User: The target is a bacterial DUF5615 domain-containing protein: MAGPLLIDENLSPRLASAMAGFFPSSIHIRDAGLKGAADLEIWSFAQQRGFTIVTKDDDFRGLSLLRGAPPKVLWLVVGNTSTQTISRILLTRRDVIVSFIKEPNTSLLTLR
The starting design is an 88-residue minibinder: DKNKKKEKRIEKKFLRALLKFVKVIMIIRAKKGGGDKKLKKKLKRLYKKMKKYYKQLKKVSKNPNLLQAAQKILKTAKKKMKKVMKRQ

Folding the sequences together gives this model.
Amino acid sequence: MAGPLLIDENLSPRLASAMAGFFPSSIHIRDAGLKGAADLEIWSFAQQRGFTIVTKDDDFRGLSLLRGAPPKVLWLVVGNTSTQTISRILLTRRDVIVSFIKEPNTSLLTLR
Amino acid sequence: DKNKKKEKRIEKKFLRALLKFVKVIMIIRAKKGGGDKKLKKKLKRLYKKMKKYYKQLKKVSKNPNLLQAAQKILKTAKKKMKKVMKRQ
């Protein structure tokens, strides 16, 4: 089992539920009390609480490249696609994501 | 609220400038000889832009943790910029 995911605002809260079997305690930012929060607040929360951020946004990429983990960032470059398709991608690639989260010297994973 | 919307907008501009800054750092680090004068000038301009947005953020934000995080980012960016400026 790998550490928890923090699902960014522009992704469905259903992704947190869908991933919970492999990433226990995963939550969406609205359920973390972070609805409408600035990206730096989300970054700090994830760092302090041991989350990996899952996002479609480019804004966390610069932070990750500058500072590195923690937190780790999973950047989805998936275009305009359904929550169902995103869930399938994450579940299909779950072993890669688990390895990424556990690896001590990685900070950013891009999934297409 | 109005200040919260401004805060998010300014933070976005700060983070966009950061991404451009990091991309220029990566280009300079990949070049033998440490990058040309134009790239180093661009890097300085991007750093100054980040500082400008940080100053704007200080005027509208009531969130001390956000401001501290942005300040730490500026400190780290300055350190990385100094390293690439010293190469050669």
Where do they meet?

Model: Binder helices 1 and 3 cover a hydrophobic patch formed by the target's L40, L63, L65 and L66, bordered by charged residues including D39, E41, D59 and R61. Every structure and outcome here is a model's prediction, not a laboratory measurement. Each trial is compared with the baseline, the best design so far, and only improvements carry forward.

User: What does E11V/L66E/I73N do?

Model: The binder's E11 hydrogen-bonds to the backbone of target D39 and L40. Its L66 and I73 both touch L40, and I73 also meets target L63 and L66. Predicted affinity falls sharply, and no reliable binding mode emerges. Losing those bonds and putting a charge beside L40 may both contribute.

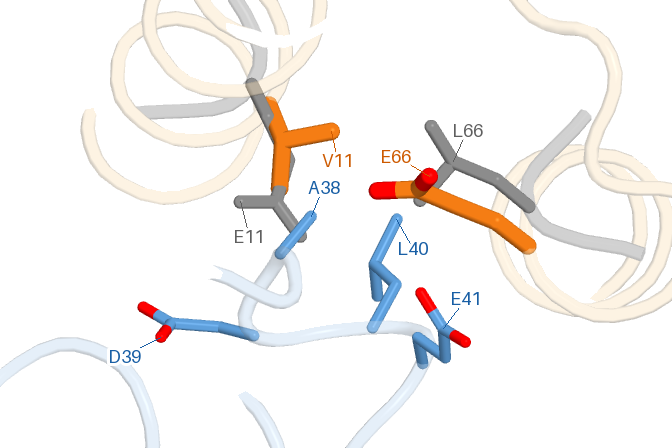
E11V and L66E, with old side chains gray, new ones orange, and target A38, D39, L40 and E41 blue. The close-ups each come from a single predicted structure, whose polar contacts are dashed; the text counts only contacts that most of the models share.

User: And V22E/A77Y?

Model: V22 rests on target L65 and L66, while A77 grazes the latter. The pair is computed to be strongly unfavorable, leaving the binder's placement uncertain. Charge or bulk may fit poorly against these leucines.

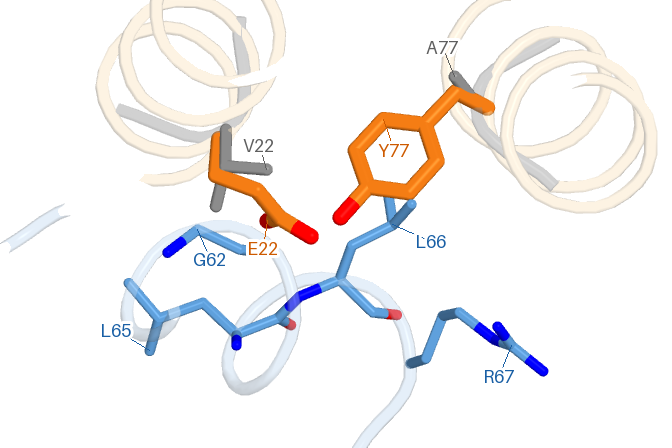
V22E/A77Y overlaid on the baseline pose, near target G62, L65, L66 and R67.

User: What about L15V/M26V?

Model: L15 lies against target D39 and L63, and M26 brushes L65. Predicted affinity decreases. V15 shifts to target L40 and D59, while V26 makes no lasting contact. Valine at 15 may be too short to reach L63.

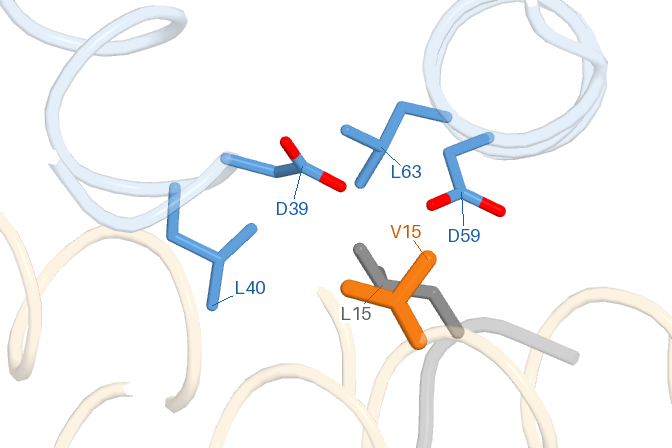
L15V beside target D39, L40, D59 and L63.

User: How does E11Y/L19Y fare?

Model: E11 holds the target backbone at D39 and L40, and L19 covers R61 and G62. The predicted loss is large, with no dependable pose. Tyrosine probably cannot reproduce glutamate's bonds, though either mutation could be responsible.

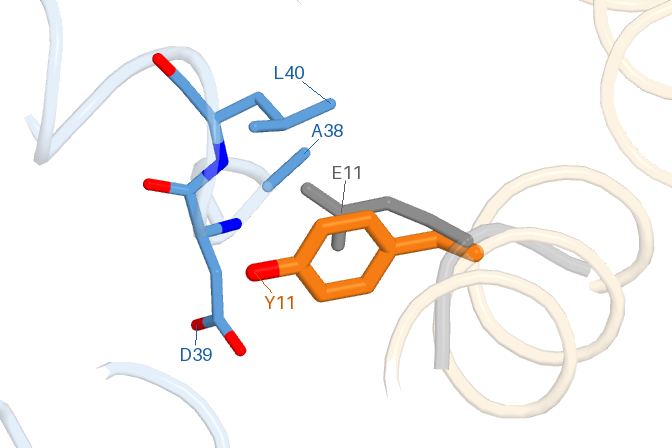
E11Y overlaid on the baseline pose, near target A38, D39 and L40.

User: What happens with E7D/L19Q/A69N?

Model: E7 sits near the target's similarly charged E41, L19 touches R61 and G62, and A69 meets L40. The calculation strongly disfavors this trial and cannot place the binder confidently. Making two nonpolar contacts polar is a plausible cause.

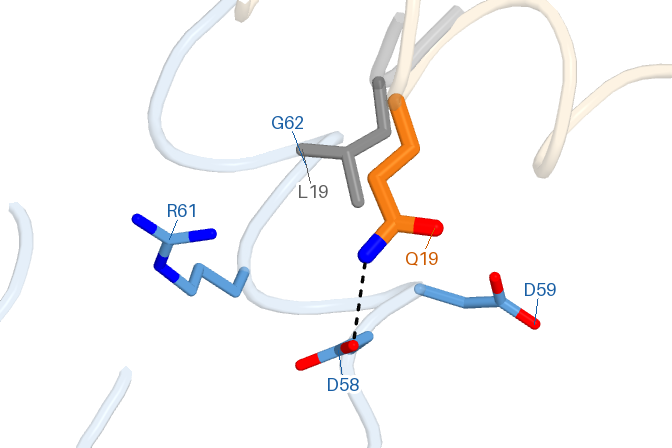
L19Q beside target D58, D59, R61 and G62.

User: And E11N/V22R?

Model: E11 bonds to the target's D39 and L40 backbone, and V22 contacts its L65 and L66. Predicted affinity falls steeply, without a trustworthy pose. Asparagine may be too short for those bonds, and arginine too large for the space by the leucines.

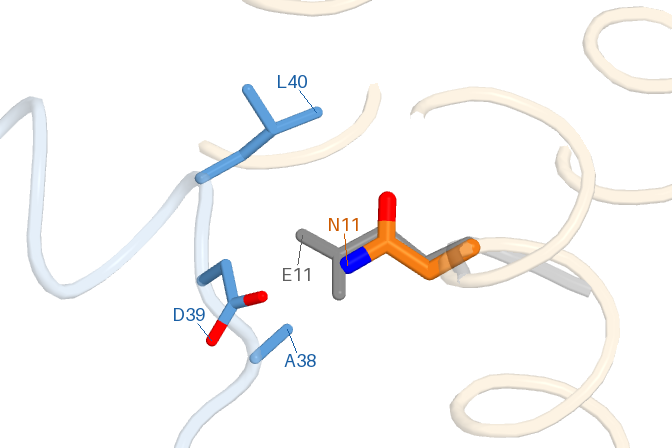
E11N overlaid on the baseline pose, near target A38, D39 and L40.

User: What about V22A/K72E?

Model: V22 sits on target L65 and L66, while K72 has no consistent partner. Predicted affinity rises, making this the baseline. A22 keeps L65, E72 just reaches target R67, and binder L15 and F21 gain target L40 and L66, respectively. A smaller residue may let the helix settle, and glutamate may complement R67, but their effects are not separated.

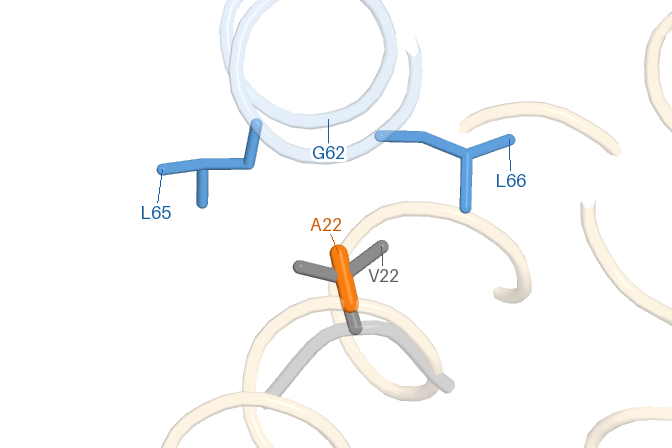
V22A beside target G62, L65 and L66.

User: How does L18V/M26Q/A69V fare?

Model: L18 touches target G62, L63 and L66, M26 now lacks a stable contact, and A69 meets L40. The calculation favors the combination, which becomes the baseline. V18 retains target L66, Q26 reaches L65, and V69 spans L40, W43 and S44. Binder K80 also bonds to the target's L66 backbone. Redistributing bulk between the helices plausibly improves the fit.

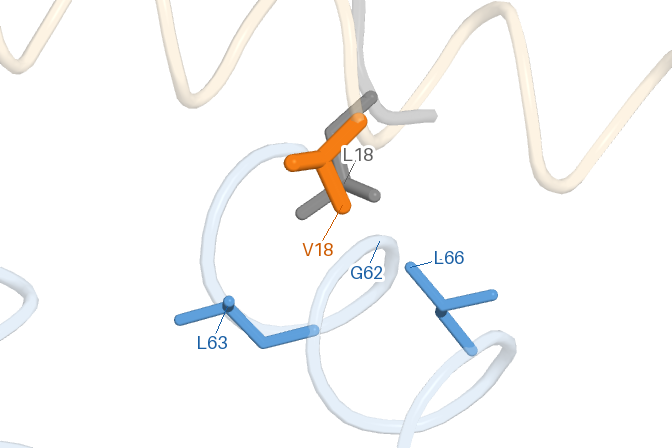
L18V beside target G62, L63 and L66.

User: What does A70L/A77I do?

Model: A70 skims target L40, and A77 now rests on target L66. Predicted affinity decreases greatly. Both replacements contact those same leucines, but binder F14 loses L40 and V69 loses S44. The added bulk may displace neighboring contacts.

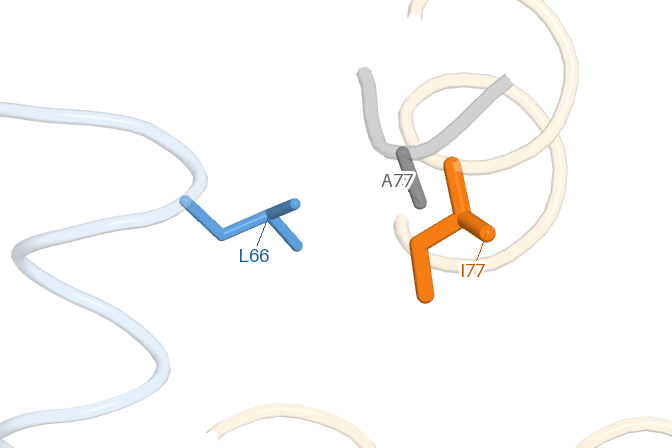
A77I beside target L66.

User: And E11Y/F21Y?

Model: E11 bonds to the target's D39 and L40 backbone, and F21 leans on its L66. This is computed to be highly unfavorable. Y21 keeps that contact, while Y11 touches A38 and D39 without the hydrogen bonds. Binder K8 and K80 also lose their bonds to the target backbone, so missing polar anchors may explain the result.

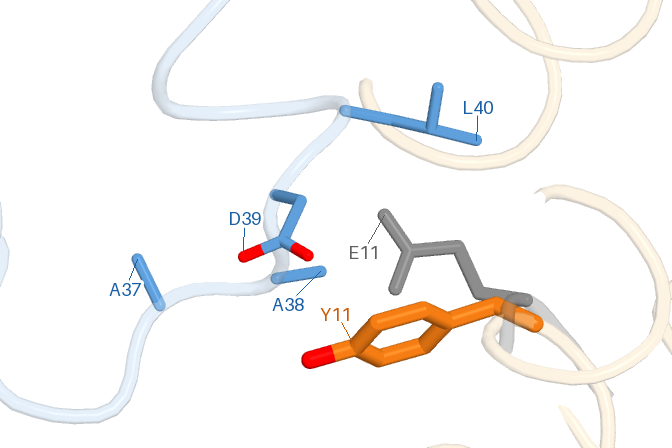
E11Y beside target A37, A38, D39 and L40.

User: What happens with L19K/A22S/I73L?

Model: L19 now covers target D58 and G62, A22 lightly touches target G62, L65 and L66, and I73 meets L63 and R67. The result is a predicted loss. K19 forms salt bridges with D58 and D59, S22 bonds to G62's backbone, and L73 adds target L66, but binder V69 loses L40. The new polar contacts may not repay the cost of shedding water.

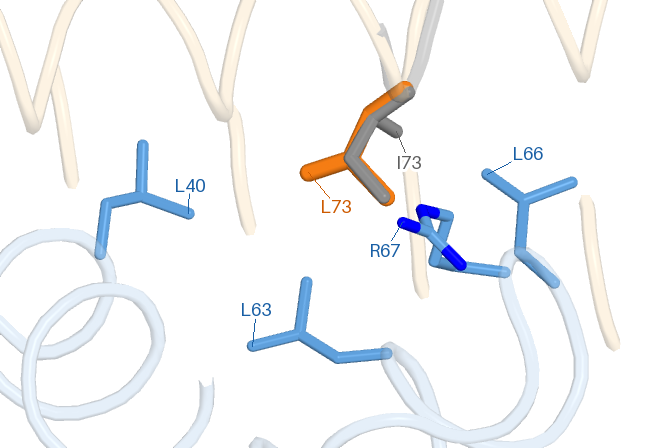
I73L beside target L40, L63, L66 and R67.

User: What about E11M/F14Y?

Model: Both binder residues touch target L40, with E11 also bonding to the backbone there and at D39. Predicted affinity falls. M11 keeps only nonpolar contact with L40, and Y14 scarcely reaches it. Lost hydrogen bonds and looser packing probably both matter.

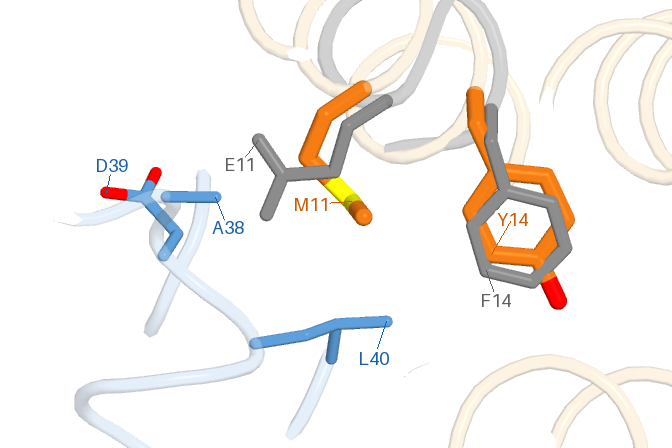
E11M/F14Y beside target A38, D39 and L40.

User: How does E7W/K80F fare?

Model: E7 grazes target A38, and K80 bonds to the target's L66 backbone. Predicted affinity is essentially unchanged, so the baseline stays. W7 rests on A38 and F80 on L66, perhaps offsetting the bonds that binder K8 and K80 no longer make.

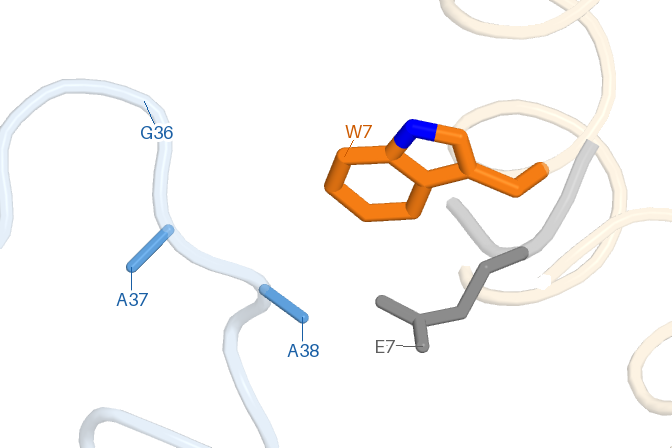
E7W beside target G36, A37 and A38.

User: And L19M/A22T?

Model: L19 contacts target D58 and G62, while A22 skims target G62, L65 and L66. The pair is disfavored by the calculation. M19 keeps the same partners and T22 presses on L65, but binder Q26 loses L65 and V69 loses L40. Threonine's extra bulk may nudge the binder away.

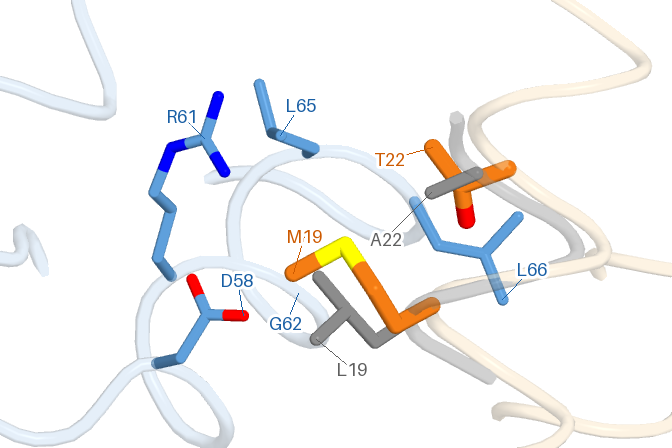
L19M/A22T beside target D58, R61, G62, L65 and L66.

User: What does V18I/L19K/A70I do?

Model: V18 touches target L66, L19 meets D58 and G62, and A70 brushes L40. A large predicted loss follows. I18 keeps target L66, I70 meets L40, and K19 forms salt bridges with D58 and D59, yet binder Q26 loses L65. Crowding is possible, but the contacts do not explain so large a drop.

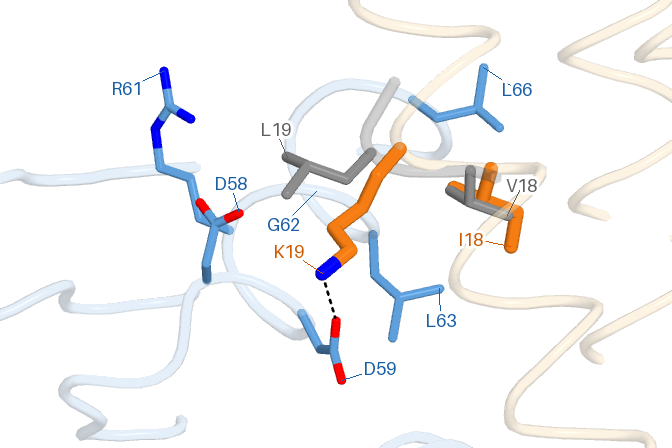
L19K and V18I beside target D58, D59, R61, G62, L63 and L66.

User: What about L15M/V69I?

Model: L15 nestles among target D39, L40, D59 and L63, and V69 covers L40, W43 and S44. Predicted affinity decreases. M15 loses D39, I69 makes only glancing contacts, and binder K80 loses its hydrogen bond. Both sites may be sensitive to shape.

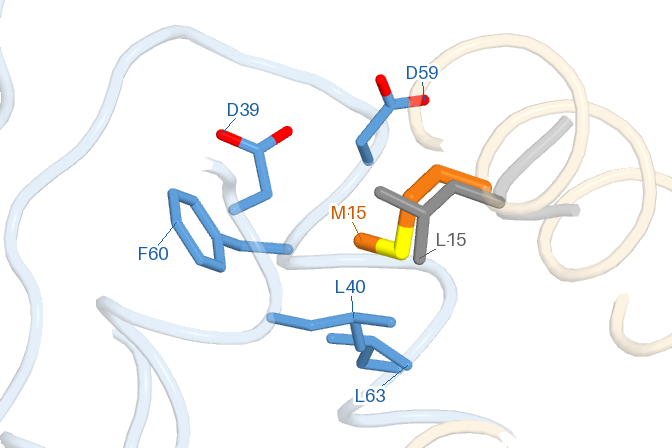
L15M beside target D39, L40, D59, F60 and L63.

User: What happens with K8T/I73S?

Model: K8 bonds to the backbone of target G36, and I73 lies against L63 and R67. Predicted affinity increases, and both mutations join the baseline. T8 has no lasting contact, but binder K4 takes over at G36 and N65 meets target S44. S73 and the backbone of V69 both hydrogen-bond to R67, suggesting that serine makes room for this arginine.

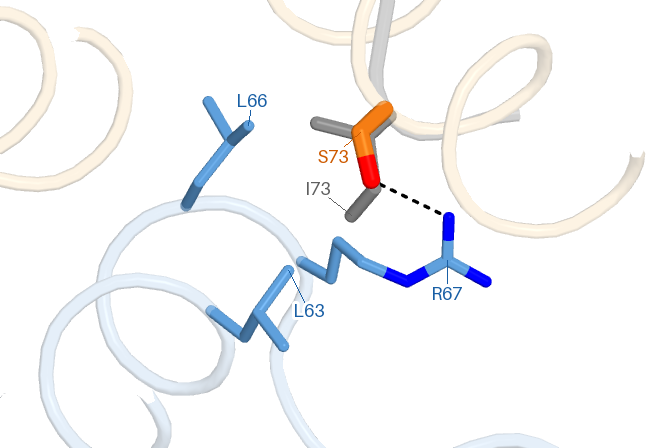
I73S beside target L63, L66 and R67.

User: Which design is best overall?

Model: The design carrying K8T/L18V/V22A/M26Q/A69V/K72E/I73S is strongly favored over the start by the calculation, and its interface is confidently predicted.
Its sequence is: DKNKKKETRIEKKFLRAVLKFAKVIQIIRAKKGGGDKKLKKKLKRLYKKMKKYYKQLKKVSKNPNLLQVAQESLKTAKKKMKKVMKRQ

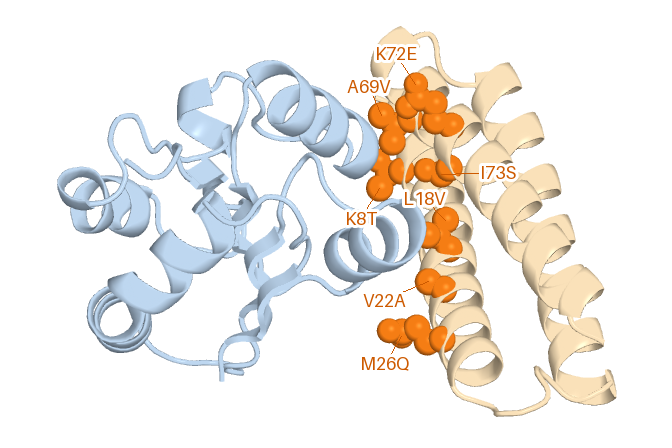
The final complex, with the target pale blue, the binder pale orange, and side chains that differ from the start as orange spheres.

User: What does this target want from a binder?

Model: The predictions favor glutamate at binder position 11, bonded to the backbone of target D39 and L40 despite D39's negative charge. Every trial replacing it shows a predicted loss, though no mutation is tested alone.

They also favor closely fitted nonpolar side chains: F14, L15 and V69 around target L40, V18, F21 and a small A22 around target L66, and L19 over D58 and G62. At the rim, the preferred design meets target R67 with a salt bridge from E72 and a hydrogen bond from S73, while K4 and K80 bond to the target backbone.

The calculation disfavors combinations that enlarge binder A70 or A77, put polar or charged residues at 22, or replace L15, L19 or V69, even with similar side chains. Extra salt bridges from position 19 do not rescue the designs that carry them.